User: The target is a DUF2147 domain-containing protein from Rhodobacterales.

Target sequence: MKKYLAIAVLLIATAGTAMANSPTGIWQLHRSKTNGIDHLNVQFGACGNAVCARIIEAIGVNGRPVASYPHVGKTIIRNMVHQGGGKYAGGTIWDPRRDKTFALEMQVRGGRIRAEACANAVLCRSFRWSRIR

Starting nanobody binder, numbered sequentially along the chain: QVQLQESGGGLVQAGGSLRLSCAASGSIGSILATGWYRQAPGKEREQVAGILRFGNTFYADSVKGRFTISRDNDTVYLQMNSLKPEDTAVYYCAAAGRPYADQQTVYDYWGQGTQVTVSS

Backbone model:
């Protein structure tokens, strides 16, 4: 099964799953509520020597999956390079709603990520993301 | 709180170079971004360069290719090459703390400024 081969590669590339300072796994990306979407569930995994995340589902404000969400499977976070100590930088985050891409920095600590998405050094927003699995 | 101390300003001929330094002290673990701003007489203050906590950098179009921002430990530098008379300004180091989730970044900490004068 091709999904399980991808999972196995992910496990090999990350030296084990759900490490305290690793983002590998499934996370809620807490964003401003828009168009009936409360948050996205994303899966982080290896992409070359970096970490990427793909959208696995959108959860509506009613708490239910939005089956019509058009961006399932797309990569939302790209090329995050580990800097040591759970720090990741050098990559980007895509905002599917505005179709805009921002520079991303994030700190992983156990089940939490603190992230900063920036168009430049003046226009940044901070986010808190939580691990599901 | 965060304290910022600039140094390195002065008088230089057009085409010359200067390196500004911004030493940070205090609760510096909360800093999201450090930027260099400049203000010339009669003009609004503008950010010319910024560096994020984990090293991403940004530049104003007017200085791209000539200015380089970098950080070593608690000191942020601005290397200014190929200086023009239009670069004459007071240069300020400023720092932004991490906002609470889903809030925009605000630059709350400022140095006193250092004068850069570029003569023809």
């Amino acid at each position: 099964m091709k999904k399980y081969l991808a999972i196995a590669v992910l496990l090999i590339a990350t030296a084990g799953t759900a490490m305290a300072n690793s983002p590998t796994g499934i996370w809620q990306l807490h964003r401003s509520k828009t168009n009936g979407i409360d948050h996205l569930n994303v899966q982080f995994g290896a992409c070359g020597n970096a970490v990427c995340a793909r959208i696995i589902e959108a959860i509506g404000v009613n708490g239910r999956p939005v089956a019509s969400y058009p961006h399932v499977g797309k990569t939302i976070i790209r090329n995050m390079v580990h800097q040591g100590g759970g720090k990741y930088a050098g990559g980007t985050i895509w905002d599917p709603r505005r179709d805009k891409t921002f520079a991303l920095e994030m700190q992983v600590r156990g089940g939490r990520i603190r992230a900063e998405a920036c168009a430049n050094a003046v226009l940044c927003r901070s986010f808190r993301w939580s691990r599901i699995r | 709180q965060v304290q910022l101390q600039e140094s390195g300003g002065g008088l230089v001929q057009a085409g010359g170079s200067l390196r500004l330094s911004c030493a940070a002290s205090g609760s510096i673990g909360s800093i999201l971004a450090t930027g260099w701003y400049r203000q010339a007489p009669g003009k609004e203050r503008e950010q010319v360069a910024g560096i994020l906590r984990f090293g991403n950098t940004f530049y104003a179009d007017s200085v791209k290719g000539r200015f380089t921002i970098s950080r070593d430990n608690d000191t942020v530098y601005l290397q200014m090459n190929s200086l023009k008379p239009e670069d004459t300004a007071v240069y300020y180091c400023a720092a932004a703390g991490r906002p609470y989730a889903d809030q925009q970044t605000v630059y709350d900490y400022w140095g006193q400024g250092t004068q850069v004068t570029v003569s023809s």

Every structure and every effect of a substitution here is inferred from computer predictions, not measured.

The first candidate is L52->A in the binder's CDR2, where the leucine rests against the target's E105, C118 and A121. Is predicted binding stronger or weaker?

Expert: Much weaker, and the model finds no reliable way to dock the variant. Alanine probably leaves a gap where leucine reaches the target's strands. The starting design remains the template, the best so far, on which the next substitution is made.

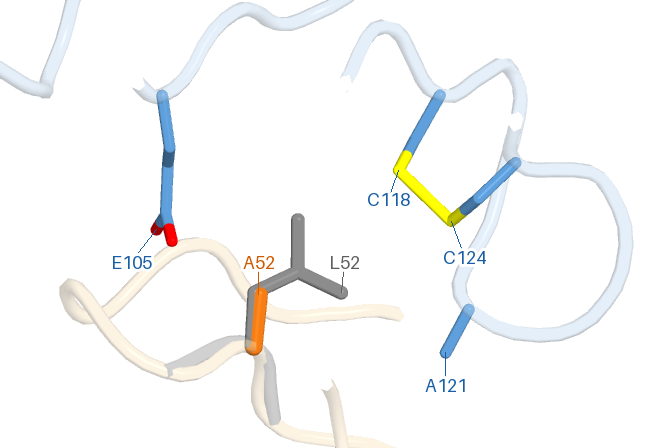
L52->A is overlaid on the template's pose near target E105, C118, A121 and C124, with the old side chain gray, the new one orange and target residues blue. Dashes in these pictures mark polar contacts in a single prediction; the text follows the consensus of the predictions, so the two can differ.

User: The binder's F58, also in CDR2, lies on target A103, A119, N120 and A121. Is F58->S predicted to bind more tightly than the template?

Expert: No, predicted binding is far weaker, with no dependable pose. This patch is rich in alanine, and a small polar serine likely cannot cover it as a phenyl ring does.

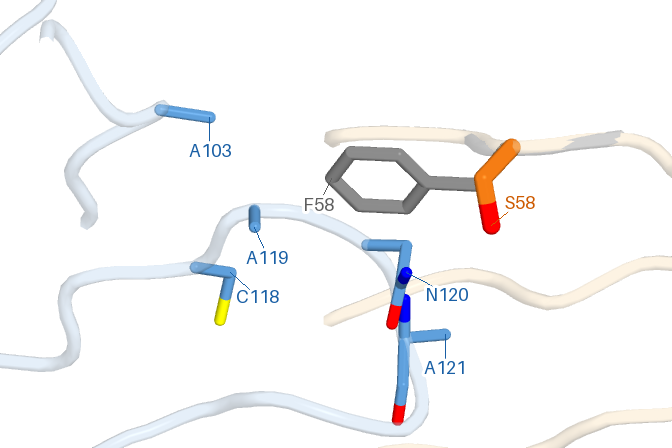
F58->S is overlaid on the template's pose beside target A103, C118, A119, N120 and A121.

User: In CDR3, binder Y107 hydrogen-bonds to the backbone of target A121 and touches both A121 and V122. Should Y107->K count as a predicted gain in binding?

Expert: No, it is predicted to lose binding, and its placement is uncertain. Lysine gives up the ring and brings a charge to a nonpolar target loop, and either change could be costly.

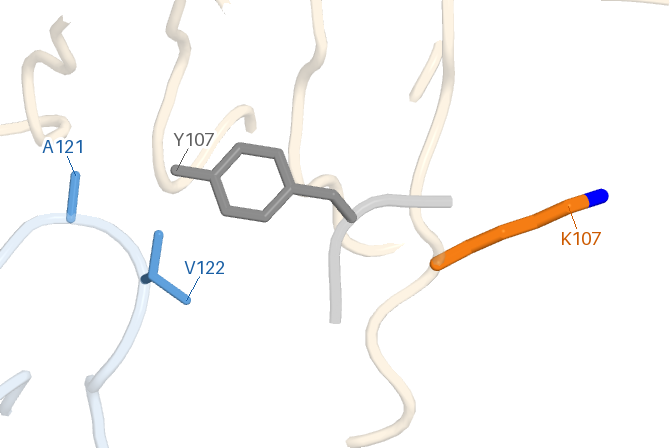
Y107->K is overlaid on the template's pose next to target A121 and V122.

User: Rate F58->V, which replaces the binder's ring over target A103 and A119 through A121, for its expected effect on binding.

Expert: Harmful, most likely, and no convincing pose emerges. Valine is hydrophobic but short, so together with serine it suggests that this position needs reach as well as nonpolar character.

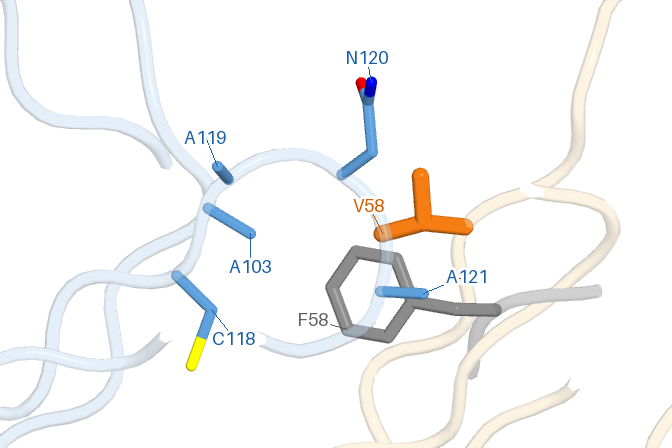
F58->V is shown with target A103, C118, A119, N120 and A121.

User: The binder's A33, in CDR1, only grazes target A121. Does A33->L make modelled binding stronger or weaker?

Expert: Far weaker, and the model cannot settle on a complex. A light contact need not mean spare room: leucine may crowd the target loop or the binder's own neighboring side chains.

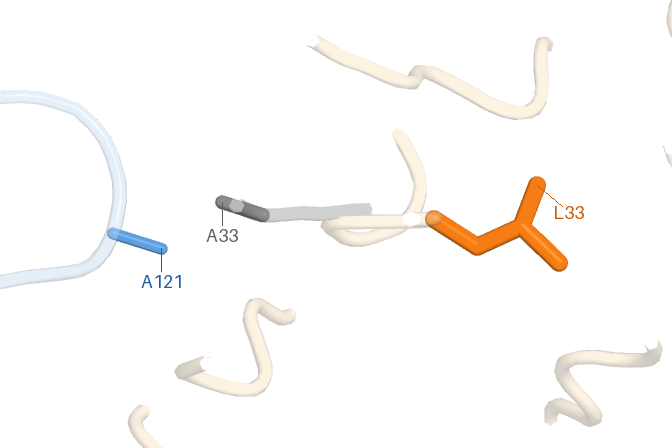
A33->L is overlaid on the template's pose near target A121.

User: Binder Q104, in CDR3, brushes target L123, C124 and R125. Is the Q104->W variant expected to hold the target more tightly than the template?

Expert: No, binding is expected to be weaker. There is no trustworthy pose, so contacts cannot explain the loss, though the bulky indole might disturb the shape of CDR3.

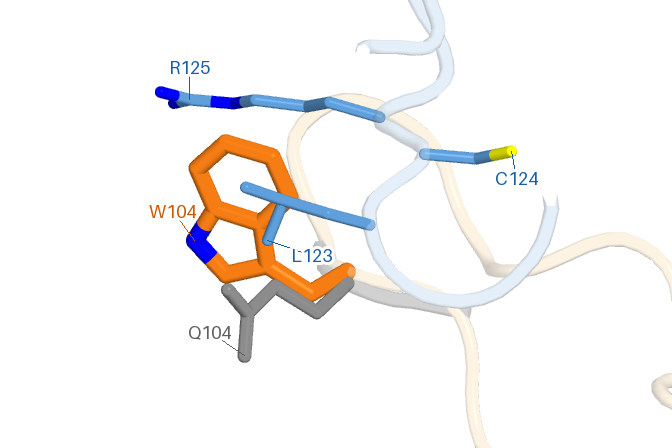
Q104->W is shown with target L123, C124 and R125.

User: F58->Y adds a hydroxyl to the binder's ring on target A103, A119, N120 and A121. Is that a gain-of-binding variant in the predictions?

Expert: No, it is predicted to lose binding. The tyrosine keeps no stable contact with the target, and the pose shifts. Binder Y37, Q47 and F54 pick up target V122, N120 and A89 respectively, but binder N56 lets go of E105 and binder D102 loses its backbone hydrogen bond to S126. The hydroxyl probably fits poorly on this patch. The template is still the starting design.

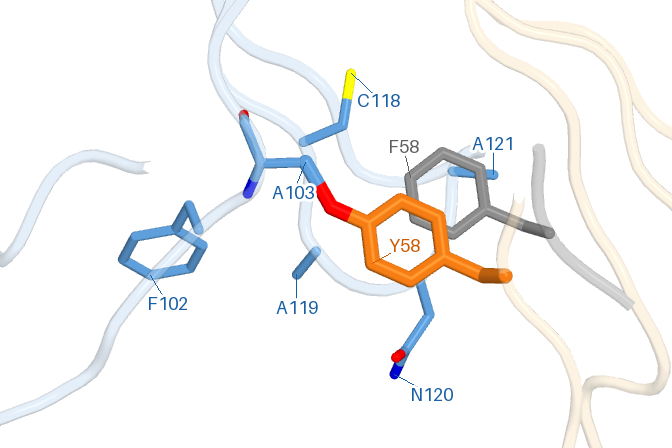
F58->Y is shown with target F102, A103, C118, A119, N120 and A121.

User: The binder's D108, in CDR3, has no consistent contact with the target. How would you rate D108->A for predicted binding?

Expert: Beneficial, most likely, and it becomes the template. The alanine packs against target V122, a nonpolar neighbor that plausibly suits a methyl group better than a carboxylate.

The pose also moves. Binder A33, Y37 and Q47 now pack against target A121, V122 and N120 respectively. Binder L52 leaves A121, binder N56 stops packing on E105, and the backbone bond from binder D102 to S126 goes. The benefit may come from this reseating as much as from the new contact.

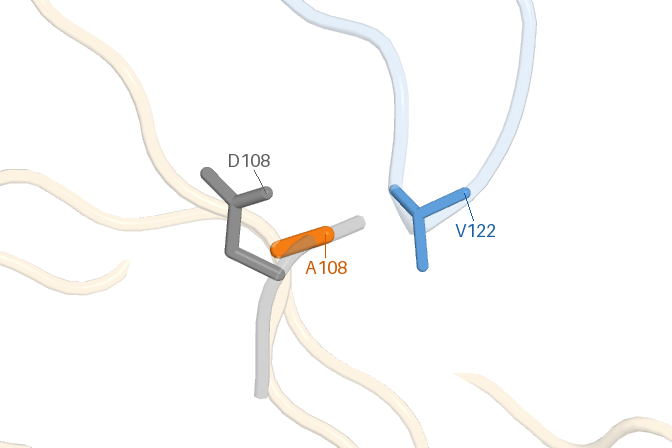
D108->A is shown near target V122, with the old binder overlaid on the new pose.

User: In CDR1, binder L32 sits against target E116 and C124. With L32->I, is computed binding stronger or weaker?

Expert: Stronger, so I32 joins A108 in the template. Isoleucine touches the same two residues, while binder N56, R98 and V106 gain packing with target E105, R114 and R125 respectively. Its different branching may seat the loops better, although the contacts at position 32 do not explain the gain.

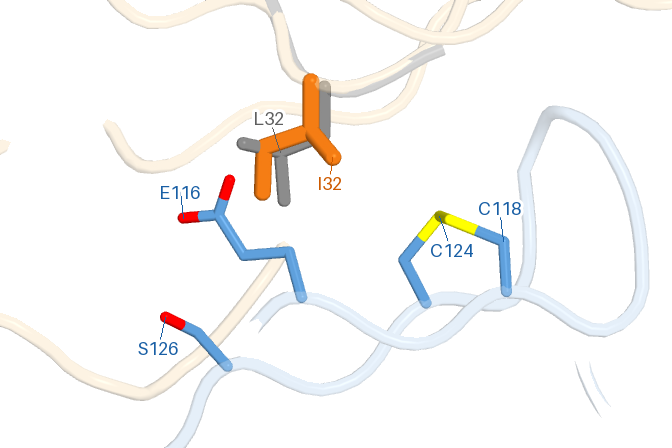
L32->I is shown with target E116, C118, C124 and S126.

User: Binder R98, in CDR3, forms a salt bridge with target E116 and lies against the like-charged target R114. Does R98->T bind more tightly than the template in the model?

Expert: No, modelled binding is essentially unchanged, and the template keeps R98. Threonine makes no lasting target contact. Elsewhere, binder Q104 reaches target R128 and binder R53 comes close to target R114. Losing an attraction and a repulsion together may roughly cancel out.

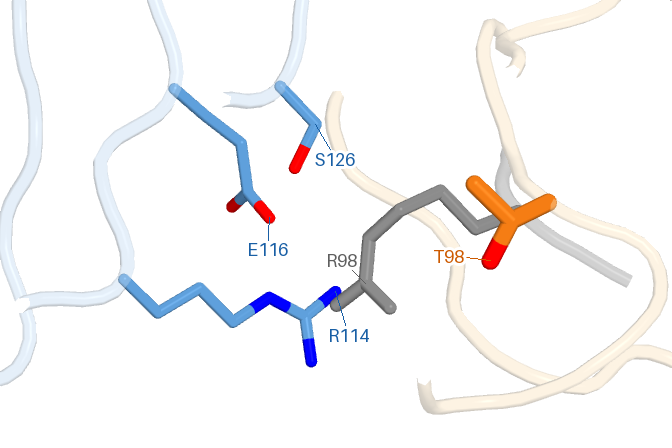
R98->T is shown with target R114, E116 and S126.

User: In CDR2, binder F54 packs against target K87, E105 and M106, and its backbone hydrogen-bonds to E105. Should F54->H be considered a predicted gain?

Expert: No, it is predicted to lose a great deal of binding, and no reliable pose remains. Histidine is smaller and more polar, so it probably covers the hydrocarbon portions of target K87 and E105 less well.

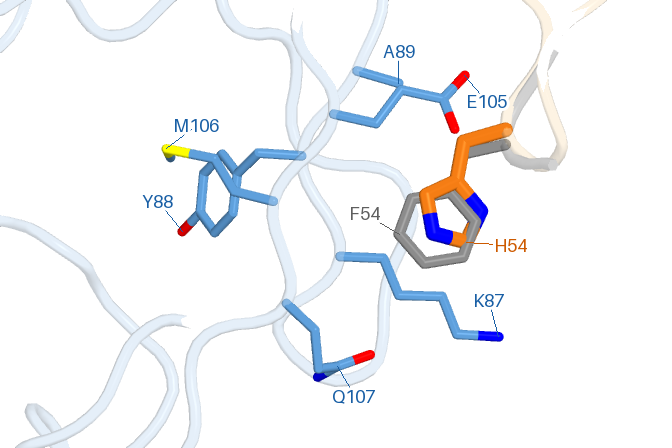
F54->H is shown with target K87, Y88, A89, E105, M106 and Q107.

User: Binder L52 now contacts target A103, E105 and C118. Rate the expected effect of L52->N on binding.

Expert: Very harmful, most likely, and the model cannot place it with confidence. Asparagine is near leucine in size but has a polar amide. Taken with alanine, this suggests that the spot needs hydrophobic bulk.

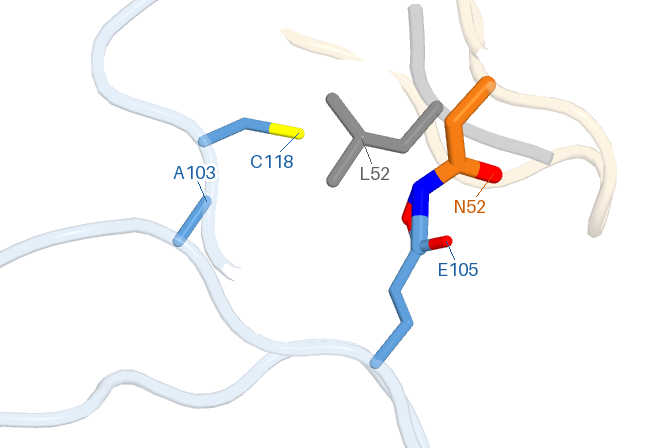
L52->N is shown with target A103, E105 and C118.

User: L52->M changes the same binder leucine, against target A103, E105 and C118. Is predicted binding stronger or weaker?

Expert: Stronger, and M52 is carried into the template with I32 and A108. Methionine touches the same three residues, so no new partner accounts for the gain. It supplies the hydrophobic bulk that alanine and asparagine lack, and its flexible, unbranched chain may fit more closely than leucine.

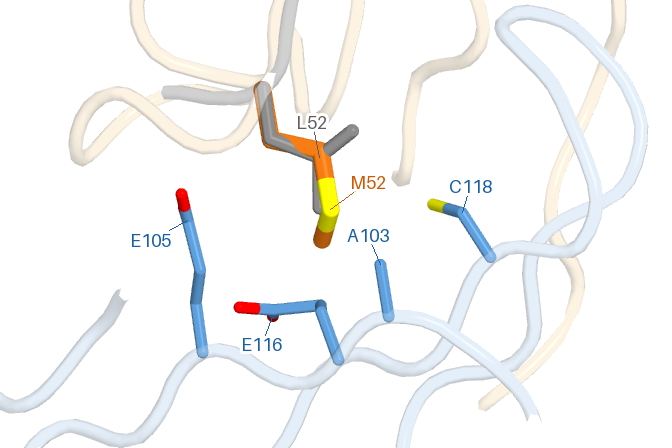
L52->M is shown with target A103, E105, E116 and C118.

User: In this template, binder F54 rests on target K87 and E105, with its backbone bonded to E105. Is F54->Y predicted to bind more tightly?

Expert: No, predicted binding is about the same, so F54 stays. Tyrosine preserves those contacts and adds a hydrogen bond to target Q107, while binder N56 loses its packing on target A103. Given the histidine result, the six-membered ring seems to be what matters, and the extra bond brings no clear return.

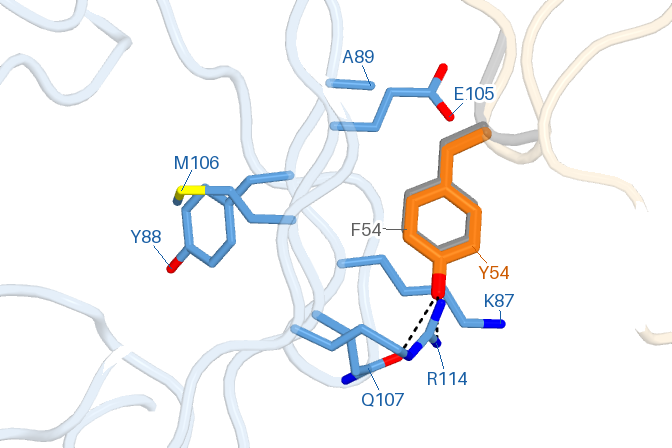
F54->Y is shown with target K87, Y88, A89, E105, M106, Q107 and R114.

User: Binder R53, in CDR2, hydrogen-bonds to target E105 through its backbone. Does the model make R53->T a gain-of-binding variant?

Expert: No, the predicted effect is neutral, and R53 is retained. Threonine makes the same backbone bond, though binder N56 loses a hydrogen bond to the backbone of target G91. Position 53 appears to contribute mainly through its main chain.

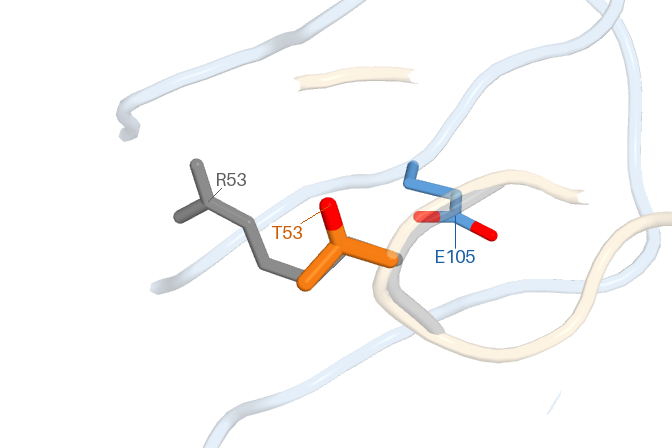
R53->T is shown with target E105.

User: In CDR3, binder A96 shares a backbone-to-backbone hydrogen bond with target A121 and packs against V122 and C124. Rate A96->F for predicted binding.

Expert: Strongly harmful, most likely. The ring touches target A121 and V122, but the backbone bond and the C124 contact disappear. So do the hydrogen bonds from binder Y37 and Q47 to target N120 and A121, and the packing of binder M52 on A103. New contacts from binder F58 to A121, and from binder R98 and Q104 to S126, do not compensate. The ring probably wedges the target loop out of its seat.

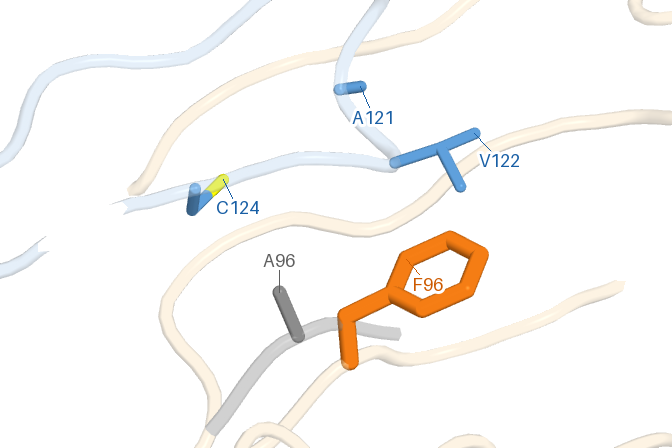
A96->F is shown with target A121, V122 and C124.

User: A96->Y replaces that same binder alanine, with its bond to target A121 and packing on V122 and C124. Is modelled binding stronger or weaker?

Expert: Much weaker, so A96 stays. Tyrosine also touches target A121 and V122 while losing C124 and the backbone bond. Binder F58 and R98 again gain A121 and S126, but the Y37 and Q47 hydrogen bonds break and binder V106 leaves target R125. Two rings with such similar effects point to a lack of space.

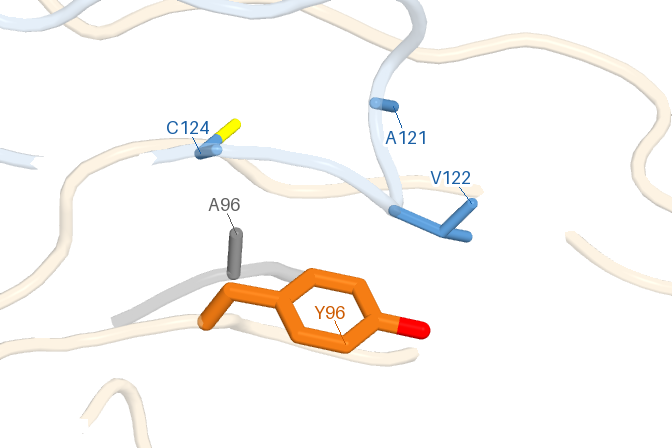
A96->Y is shown with target A121, V122 and C124.

User: Which design comes out best overall, and what does this target want from a binder?

Expert: The best design carries D108->A, L32->I and L52->M. It is predicted to bind far better than the starting nanobody, and its interface is modelled with confidence.

Final sequence: QVQLQESGGGLVQAGGSLRLSCAASGSIGSIIATGWYRQAPGKEREQVAGIMRFGNTFYADSVKGRFTISRDNDTVYLQMNSLKPEDTAVYYCAAAGRPYADQQTVYAYWGQGTQVTVSS

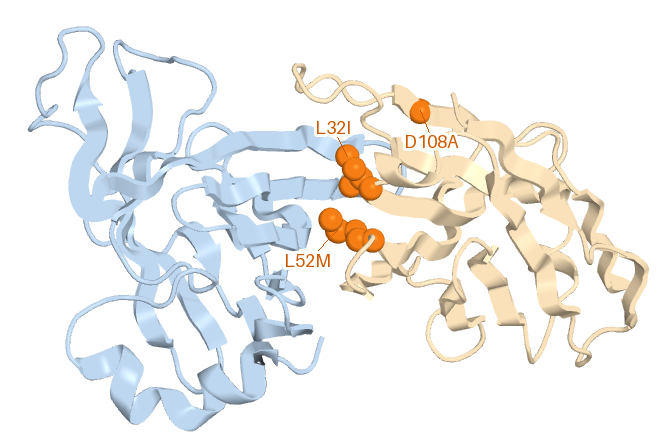
The whole final complex is shown with the target pale blue, the binder pale orange and the side chains that differ from the start as orange spheres.

The predictions favor a CDR2 that lays nonpolar side chains across the target's strands. That means methionine, ahead of leucine, at binder position 52 over target A103, E105 and C118, phenylalanine at 58 over A103 and C118 through N120, and phenylalanine or tyrosine at 54 against K87 and E105. The backbone of binder residues 53 to 56 hydrogen-bonds to target E105. In CDR1, isoleucine is preferred to leucine at 32, against target E116 and C124.

Around the target's A121 and V122 loop, they favor small residues: alanine at binder positions 33, 96 and 108, with framework Y37, Q47 and W110 completing the seat. The binder's arginines at 53 and 98 each tolerate threonine.

The changes to avoid, according to the predictions, are alanine or asparagine at 52, histidine at 54, and serine, valine or tyrosine at 58. The same goes for added bulk at 33, 96 or 104, and for a charge near target V122, whether lysine at 107 or aspartate at 108.